Nanobody recognition of an arginine-rich surface on a bacterial transcriptional regulator

A charged protein surface is difficult to bind because its side chains are already well solvated, and a partner must replace the water it displaces. On the target studied here, a bacterial transcriptional regulator, the site combined an arginine-rich helix with small aliphatic patches and nearby aspartates. All structures and binding effects described below were predicted by computation, and none was measured experimentally.

Target sequence: MKKCSEQSLTDLGTRVRRARLAKGYSQDDFAERCGLHRTYIGSIERGERNFTVLNLIKIAKALDTSVGDLFGDKTSSDQE

Starting nanobody: QVQLVESGGGLVQAGGSLRLSCVVSGSTSSAIAYGWYRQAPGKQRELVAAIAKGGMTDYVDSVKGRFTISKDNAKKTVYLQMNSLKPEDTADYFCNLLLYSGGYRDVWGQGTQVTVSS

Folding the sequences together gives this model.
Amino acid sequence: MKKCSEQSLTDLGTRVRRARLAKGYSQDDFAERCGLHRTYIGSIERGERNFTVLNLIKIAKALDTSVGDLFGDKTSSDQE
Amino acid sequence: QVQLVESGGGLVQAGGSLRLSCVVSGSTSSAIAYGWYRQAPGKQRELVAAIAKGGMTDYVDSVKGRFTISKDNAKKTVYLQMNSLKPEDTADYFCNLLLYSGGYRDVWGQGTQVTVSS
């Protein structure tokens, strides 16, 4: 069985947060680029809110990546 | 292959300071961000601080003003300076590297224990 769904939301949220940081965006700037409210972005990054499919697409676009990339992961010690 | 080795943990009195180090070996050409996470017993692992490859930093609210993340590119080392430590900072601290090359990948260190006594 999967681990707690709260941990999965937290992991995805911190990936969004770190990817935003790598782009050099503040939360305000990122929210504007996504077309989403800043409080929504904040709650997503903290893992306090689940993504809708449409909002995940907006987030991925603002990060210049795909939804698949945001969810995907390889073994952390290996790059295959 | 990329490996991360943390050091600098230990026992410290409340109000004290510690500096954690994370030495990165292997290629960092795909690296986009470094991070420090922590995990207390029975709790979920949580982000503490992050630093982008370009230098921009971010902190969770509970550590703002007390912790500082930094990096030394020449030494391939990431630091977490922890000041004004509180018992609630007690946790295993993990270094993390986020890579992006056709997808996101996380690389984790083994962790270093920080125990803050009151």

Numbering is sequential along each chain and follows no antibody scheme. At the outset, the binder's CDR2 faced target Arg17, Arg20 and Leu21, while CDR3 spanned target Arg15, Arg18 and the region around Asp69. Each round mutated the running best, which was replaced only when a variant improved on it.

1. Mutating aspartate 58 to valine and glycine 103 to tyrosine gave a large predicted loss of binding relative to the start. In CDR2, Asp58 had formed salt bridges with target Arg17 and Arg20, whereas Gly103 in CDR3 only grazed target Asp69. The variant could not be placed reliably, so lost charge pairing was only a plausible cause.

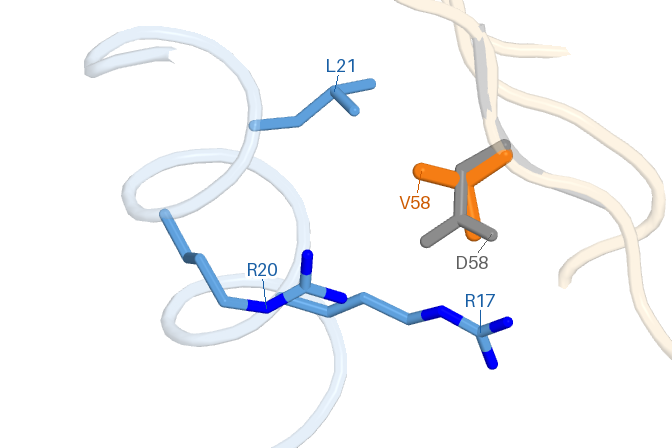
Aspartate 58 to valine, overlaid on the earlier pose, with the old side chain gray, the new orange, and target Arg17, Arg20 and Leu21 blue. Each close-up shows one of several predicted models, with close polar atoms joined by dashes; the description keeps to bonds found in a majority of the models.

2. Changing tyrosine 104 to methionine seemed to help predicted binding, and the mutation was carried forward. This CDR3 residue still rested against target Arg15, Ala19, Thr65, Asp69 and Leu70, and added backbone hydrogen bonds with Arg15 and Asp69. Binder Leu98 also reached target Arg15. A slimmer, flexible hydrophobic side chain may have let the loop settle closer.

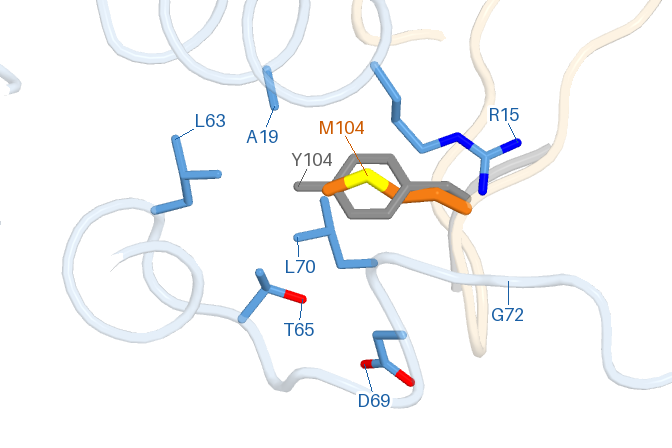
Tyrosine 104 to methionine among target Arg15, Ala19, Thr65, Asp69 and Leu70.

3. Predicted binding after mutating isoleucine 32 to proline and aspartate 58 to glutamine was weaker. In CDR1, Pro32 gave up contact with target Ala22, while neutral Gln58 touched target Arg17 but formed neither salt bridge. The pose shifted, and new contacts elsewhere apparently did not compensate.

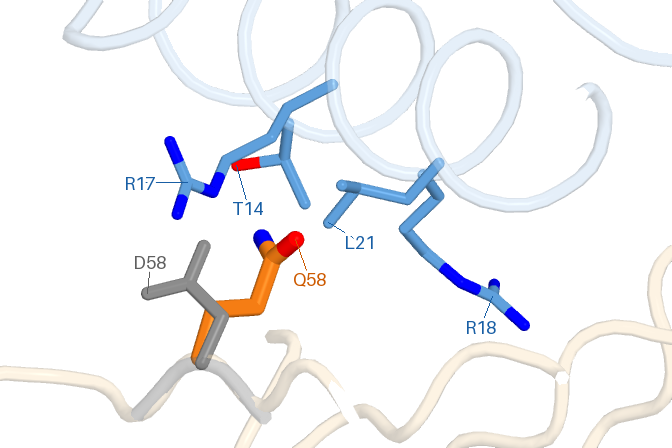
Aspartate 58 to glutamine near target Arg17 and Leu21, with the old binder overlaid on the new pose.

4. Mutating threonine 57 to tyrosine and tyrosine 100 to tryptophan left a much weaker predicted binder. Thr57 in CDR2 had scarcely met target Leu21, but Tyr100 in CDR3 had hydrogen-bonded to target Thr65 and Asp69. Tryptophan's greater bulk and lack of a hydroxyl may have mattered, although no dependable pose emerged.

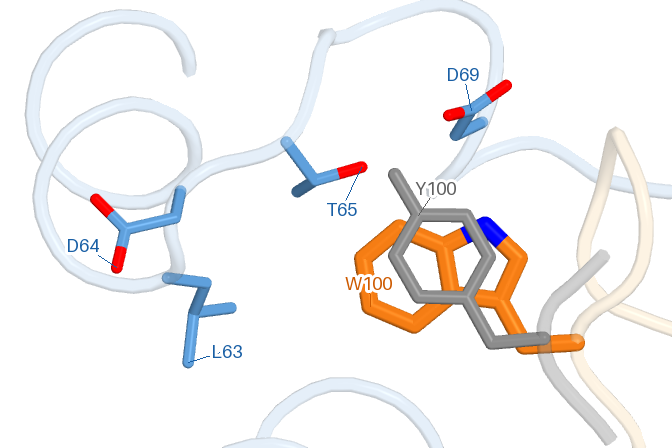
Tyrosine 100 to tryptophan beside target Thr65 and Asp69.

5. With isoleucine 32 changed to asparagine and isoleucine 51 to valine, computed affinity fell sharply. Binder Ile32 had lain against target Ala22, while Ile51 in CDR2 only brushed target Leu21. The variant's placement was uncertain, and these modest contacts did not explain so large a loss.

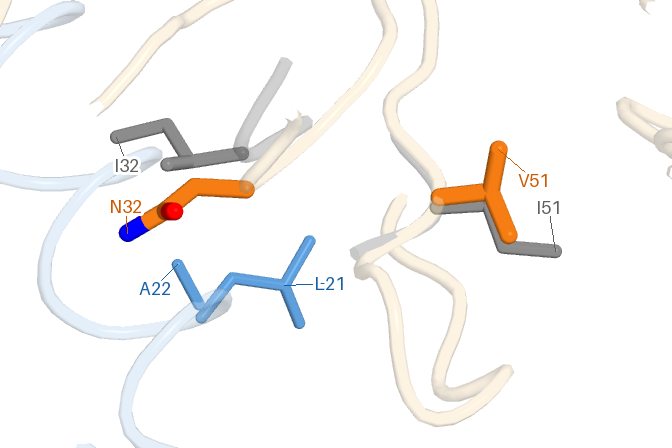
Isoleucine 32 to asparagine and isoleucine 51 to valine near target Leu21 and Ala22.

6. Compared with the running best, the binder carrying leucine 98 to phenylalanine and aspartate 106 to phenylalanine showed a large loss of predicted affinity. Both CDR3 residues had engaged target Arg15 and Arg18, the leucine by packing and the aspartate through salt bridges. No reliable complex emerged; added bulk and lost charge could each have contributed.

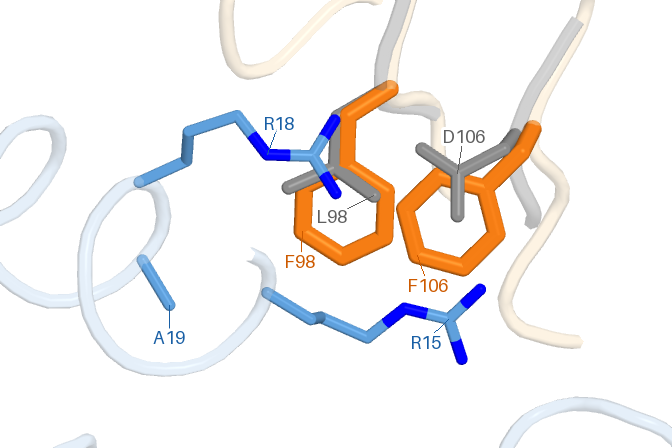
Leucine 98 and aspartate 106 to phenylalanine, overlaid on the earlier pose near target Arg15 and Arg18.

7. Mutating methionine 56 to asparagine and serine 101 to leucine gave a predicted gain in binding, and both were retained. Asn56 in CDR2 kept contact with target Leu21 but not Gly24, while position 101 in CDR3 had no persistent partner before or after. Binder Ala52 replaced Ile32 against target Ala22, and binder Arg105 met target Asp73. These rearrangements did not clearly explain the gain.

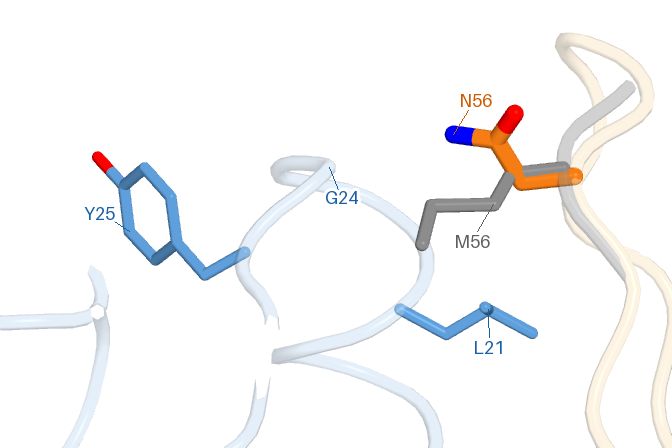
Methionine 56 to asparagine near target Leu21, Gly24 and Tyr25.

8. Changing leucine 98 to glutamine and glycine 103 to arginine seemed to hurt predicted binding severely. The first mutation made a packing partner of target Arg15 and Arg18 polar. The second put a bulky cation where glycine had skirted target Asp69 and Gly72. Either could have disturbed CDR3, but the pose was too uncertain to tell.

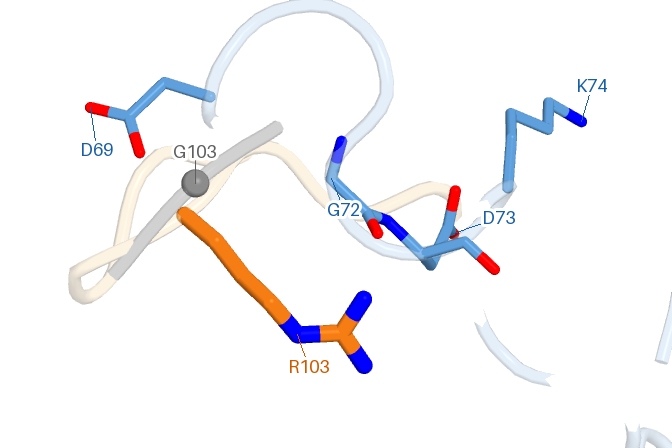
Glycine 103 to arginine, overlaid on the earlier pose near target Asp69, Gly72, Asp73 and Lys74.

9. Modelled binding after mutating asparagine 56 to glycine and tyrosine 100 to phenylalanine was weaker. Binder Gly56 hardly reached target Leu21. Phe100 still leaned on target Asp69 but, lacking the hydroxyl, lost the hydrogen bonds to that residue and to target Thr65. This suggested a role for the hydroxyl, though the round did not isolate it.

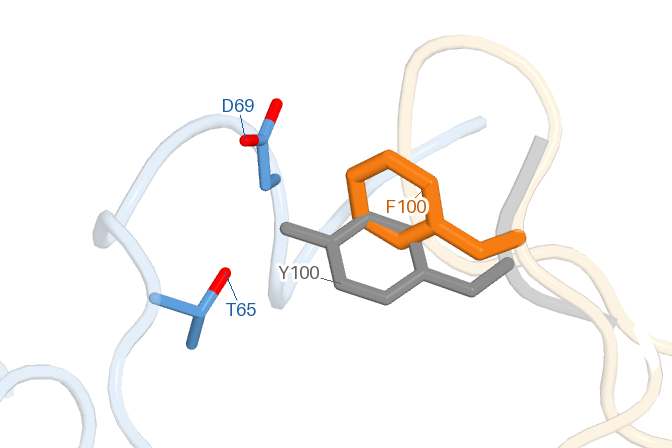
Tyrosine 100 to phenylalanine beside target Thr65 and Asp69.

10. Mutating methionine 104 to arginine left a far weaker predicted binder. Met104 had nestled against target Arg15 and Leu70, pairing its backbone with those of target Asp69 and Asp73. No trustworthy pose was obtained, but a cation probably suited this partly hydrophobic, arginine-flanked position poorly.

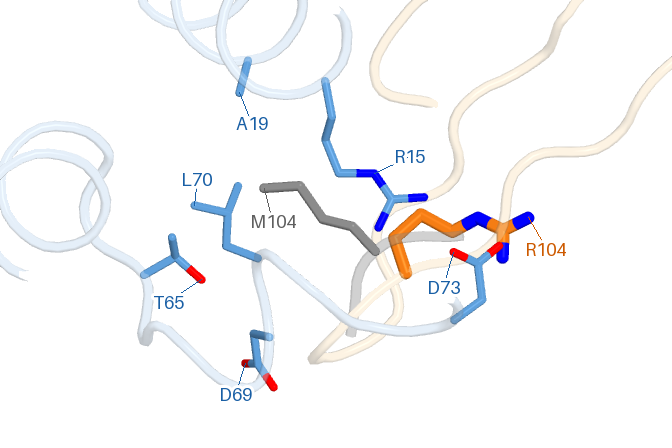
Methionine 104 to arginine, overlaid on the earlier pose near target Arg15, Asp69 and Leu70.

11. With aspartate 58 changed to serine and leucine 98 to aspartate, expected affinity fell steeply. The mutations removed the carboxylate serving target Arg17 and Arg20 and replaced the hydrophobic partner of target Arg15 and Arg18. The complex was poorly defined, and a new acid near the arginines apparently could not offset these changes.

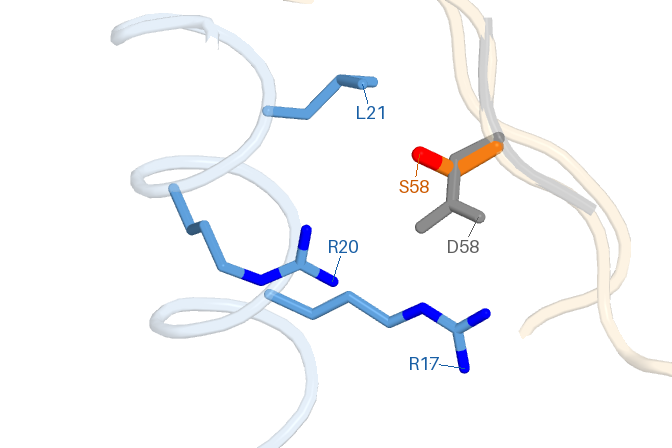
Aspartate 58 to serine, overlaid on the earlier pose near target Arg17, Arg20 and Leu21.

12. Compared with the running best, the binder carrying alanine 33 to serine and leucine 99 to glutamate showed a gain in predicted affinity, and both mutations were kept. In CDR1, Ala33 had only grazed target Arg18, whereas Ser33 packed against it and formed side-chain and backbone hydrogen bonds. These may have outweighed the loss of binder Tyr37's hydrogen bond to target Thr14 and Asp58's salt bridge to target Arg20. Glu99 in CDR3 made no lasting contact, although its charge could also have helped.

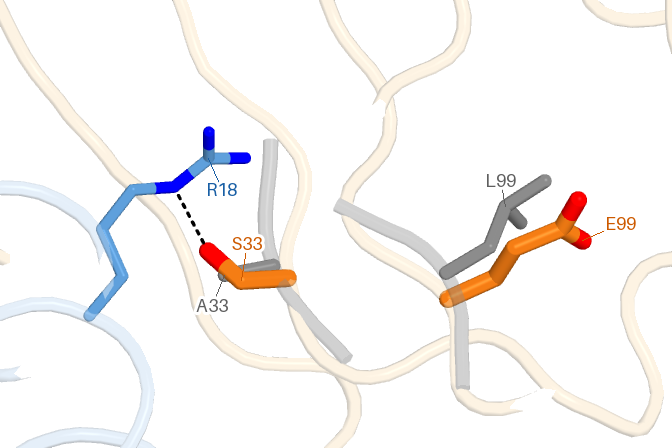
Alanine 33 to serine and leucine 99 to glutamate, with target Arg18.

13. Mutating asparagine 56 to arginine and leucine 98 to isoleucine gave a large predicted loss of binding. Binder Arg56 scarcely reached target Leu21, and Ile98 kept contact with target Arg18 but not Arg15. Binder Asp106 also lost its salt bridge to target Arg18 and its backbone hydrogen bond with target Asp73. Altered branching at 98, added positive charge at 56, or both may have been responsible.

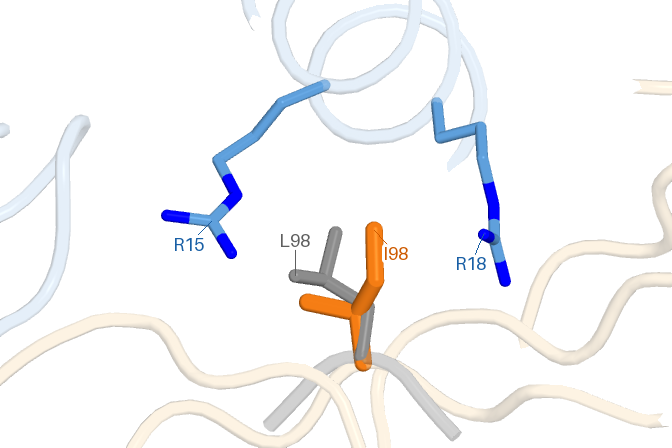
Leucine 98 to isoleucine beside target Arg15 and Arg18.

14. Changing tyrosine 100 to arginine and aspartate 106 to proline seemed to hurt computed binding greatly. Binder Arg100 still hydrogen-bonded to target Thr65 but no longer engaged Asp69. Pro106 merely rested on target Arg15, where aspartate had formed salt bridges with target Arg15, Arg18 and Lys74. Both mutations made CDR3 more positive, probably a liability on this surface.

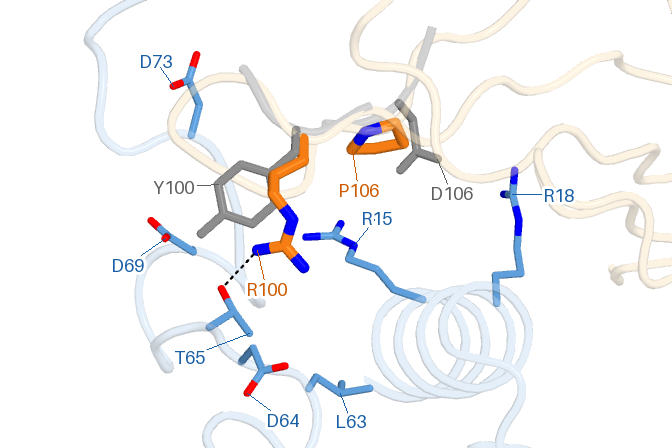
Tyrosine 100 to arginine and aspartate 106 to proline near target Arg15, Arg18, Thr65 and Asp69.

15. Predicted binding after mutating tyrosine 100 to lysine and methionine 104 to tyrosine was much weaker. Binder Lys100 lost the hydrogen bonds to target Thr65 and Asp69. Tyr104 packed broadly but lacked methionine's backbone hydrogen bonds with target Arg15, Asp69 and Asp73, suggesting that wider packing could not replace these polar links.

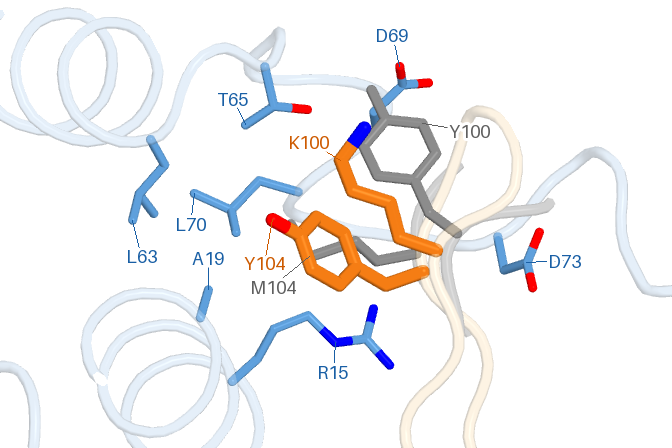
Tyrosine 100 to lysine and methionine 104 to tyrosine near target Arg15, Thr65, Asp69 and Leu70.

16. Reverting serine 33 to alanine and methionine 104 to tyrosine left a weaker predicted binder. Ala33 surrendered the hydrogen bonds to target Arg18, and Tyr104 kept a backbone hydrogen bond with target Asp69 but not with Arg15 or Asp73. The loss was milder than in round 15, which shared Tyr104, suggesting that Lys100 had carried a cost of its own.

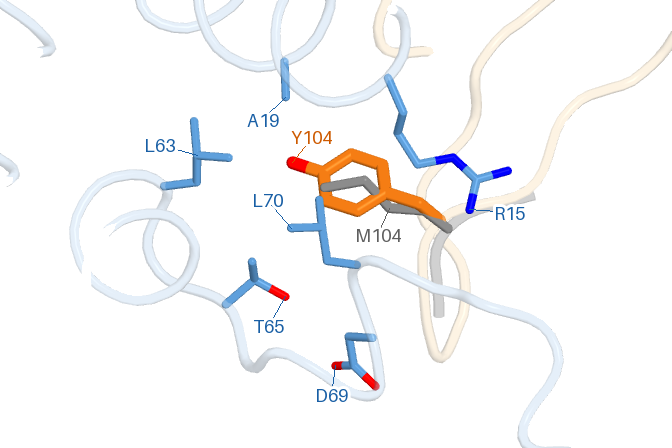
Methionine 104 to tyrosine among target Arg15, Ala19, Thr65, Asp69 and Leu70.

The best design overall came from round 12 and was predicted to bind far better than the start. It carried Ser33, Asn56, Glu99, Leu101 and Met104, of which only Met104 had been introduced alone.

Final nanobody: QVQLVESGGGLVQAGGSLRLSCVVSGSTSSAISYGWYRQAPGKQRELVAAIAKGGNTDYVDSVKGRFTISKDNAKKTVYLQMNSLKPEDTADYFCNLLEYLGGMRDVWGQGTQVTVSS

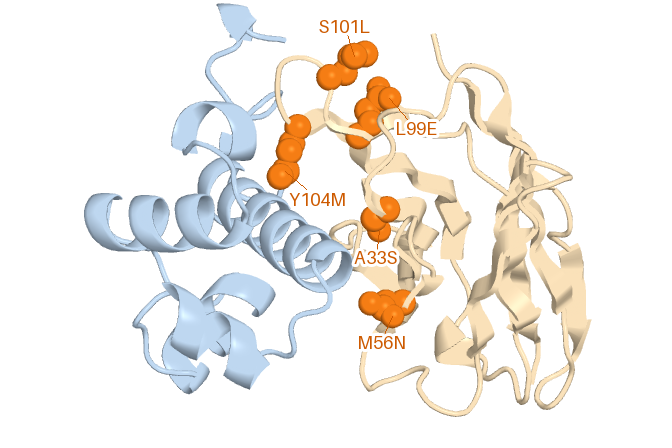
The final complex, with the target pale blue, the binder pale orange, and side chains that differ from the start as orange spheres.

The predictions favored a binder that met the target's arginines with both polar and nonpolar partners. Binder Asp58 paired with target Arg17, and binder Asp106 with target Arg15, Arg18 and Lys74. The binder's Ser33, Tyr37 and Asn96 hydrogen-bonded to target Arg18, while its Leu98 lay against target Arg15 and Arg18. Near target Asp69, the preferred binder side chains were a hydroxyl-bearing aromatic ring at 100 and a flexible, uncharged methionine at 104.

The predictions disfavored arginine or tyrosine at binder position 104. On the less direct evidence of paired mutations, they also argued against removing either aspartate, replacing Leu98 or Tyr100, or adding positive charge along the interface.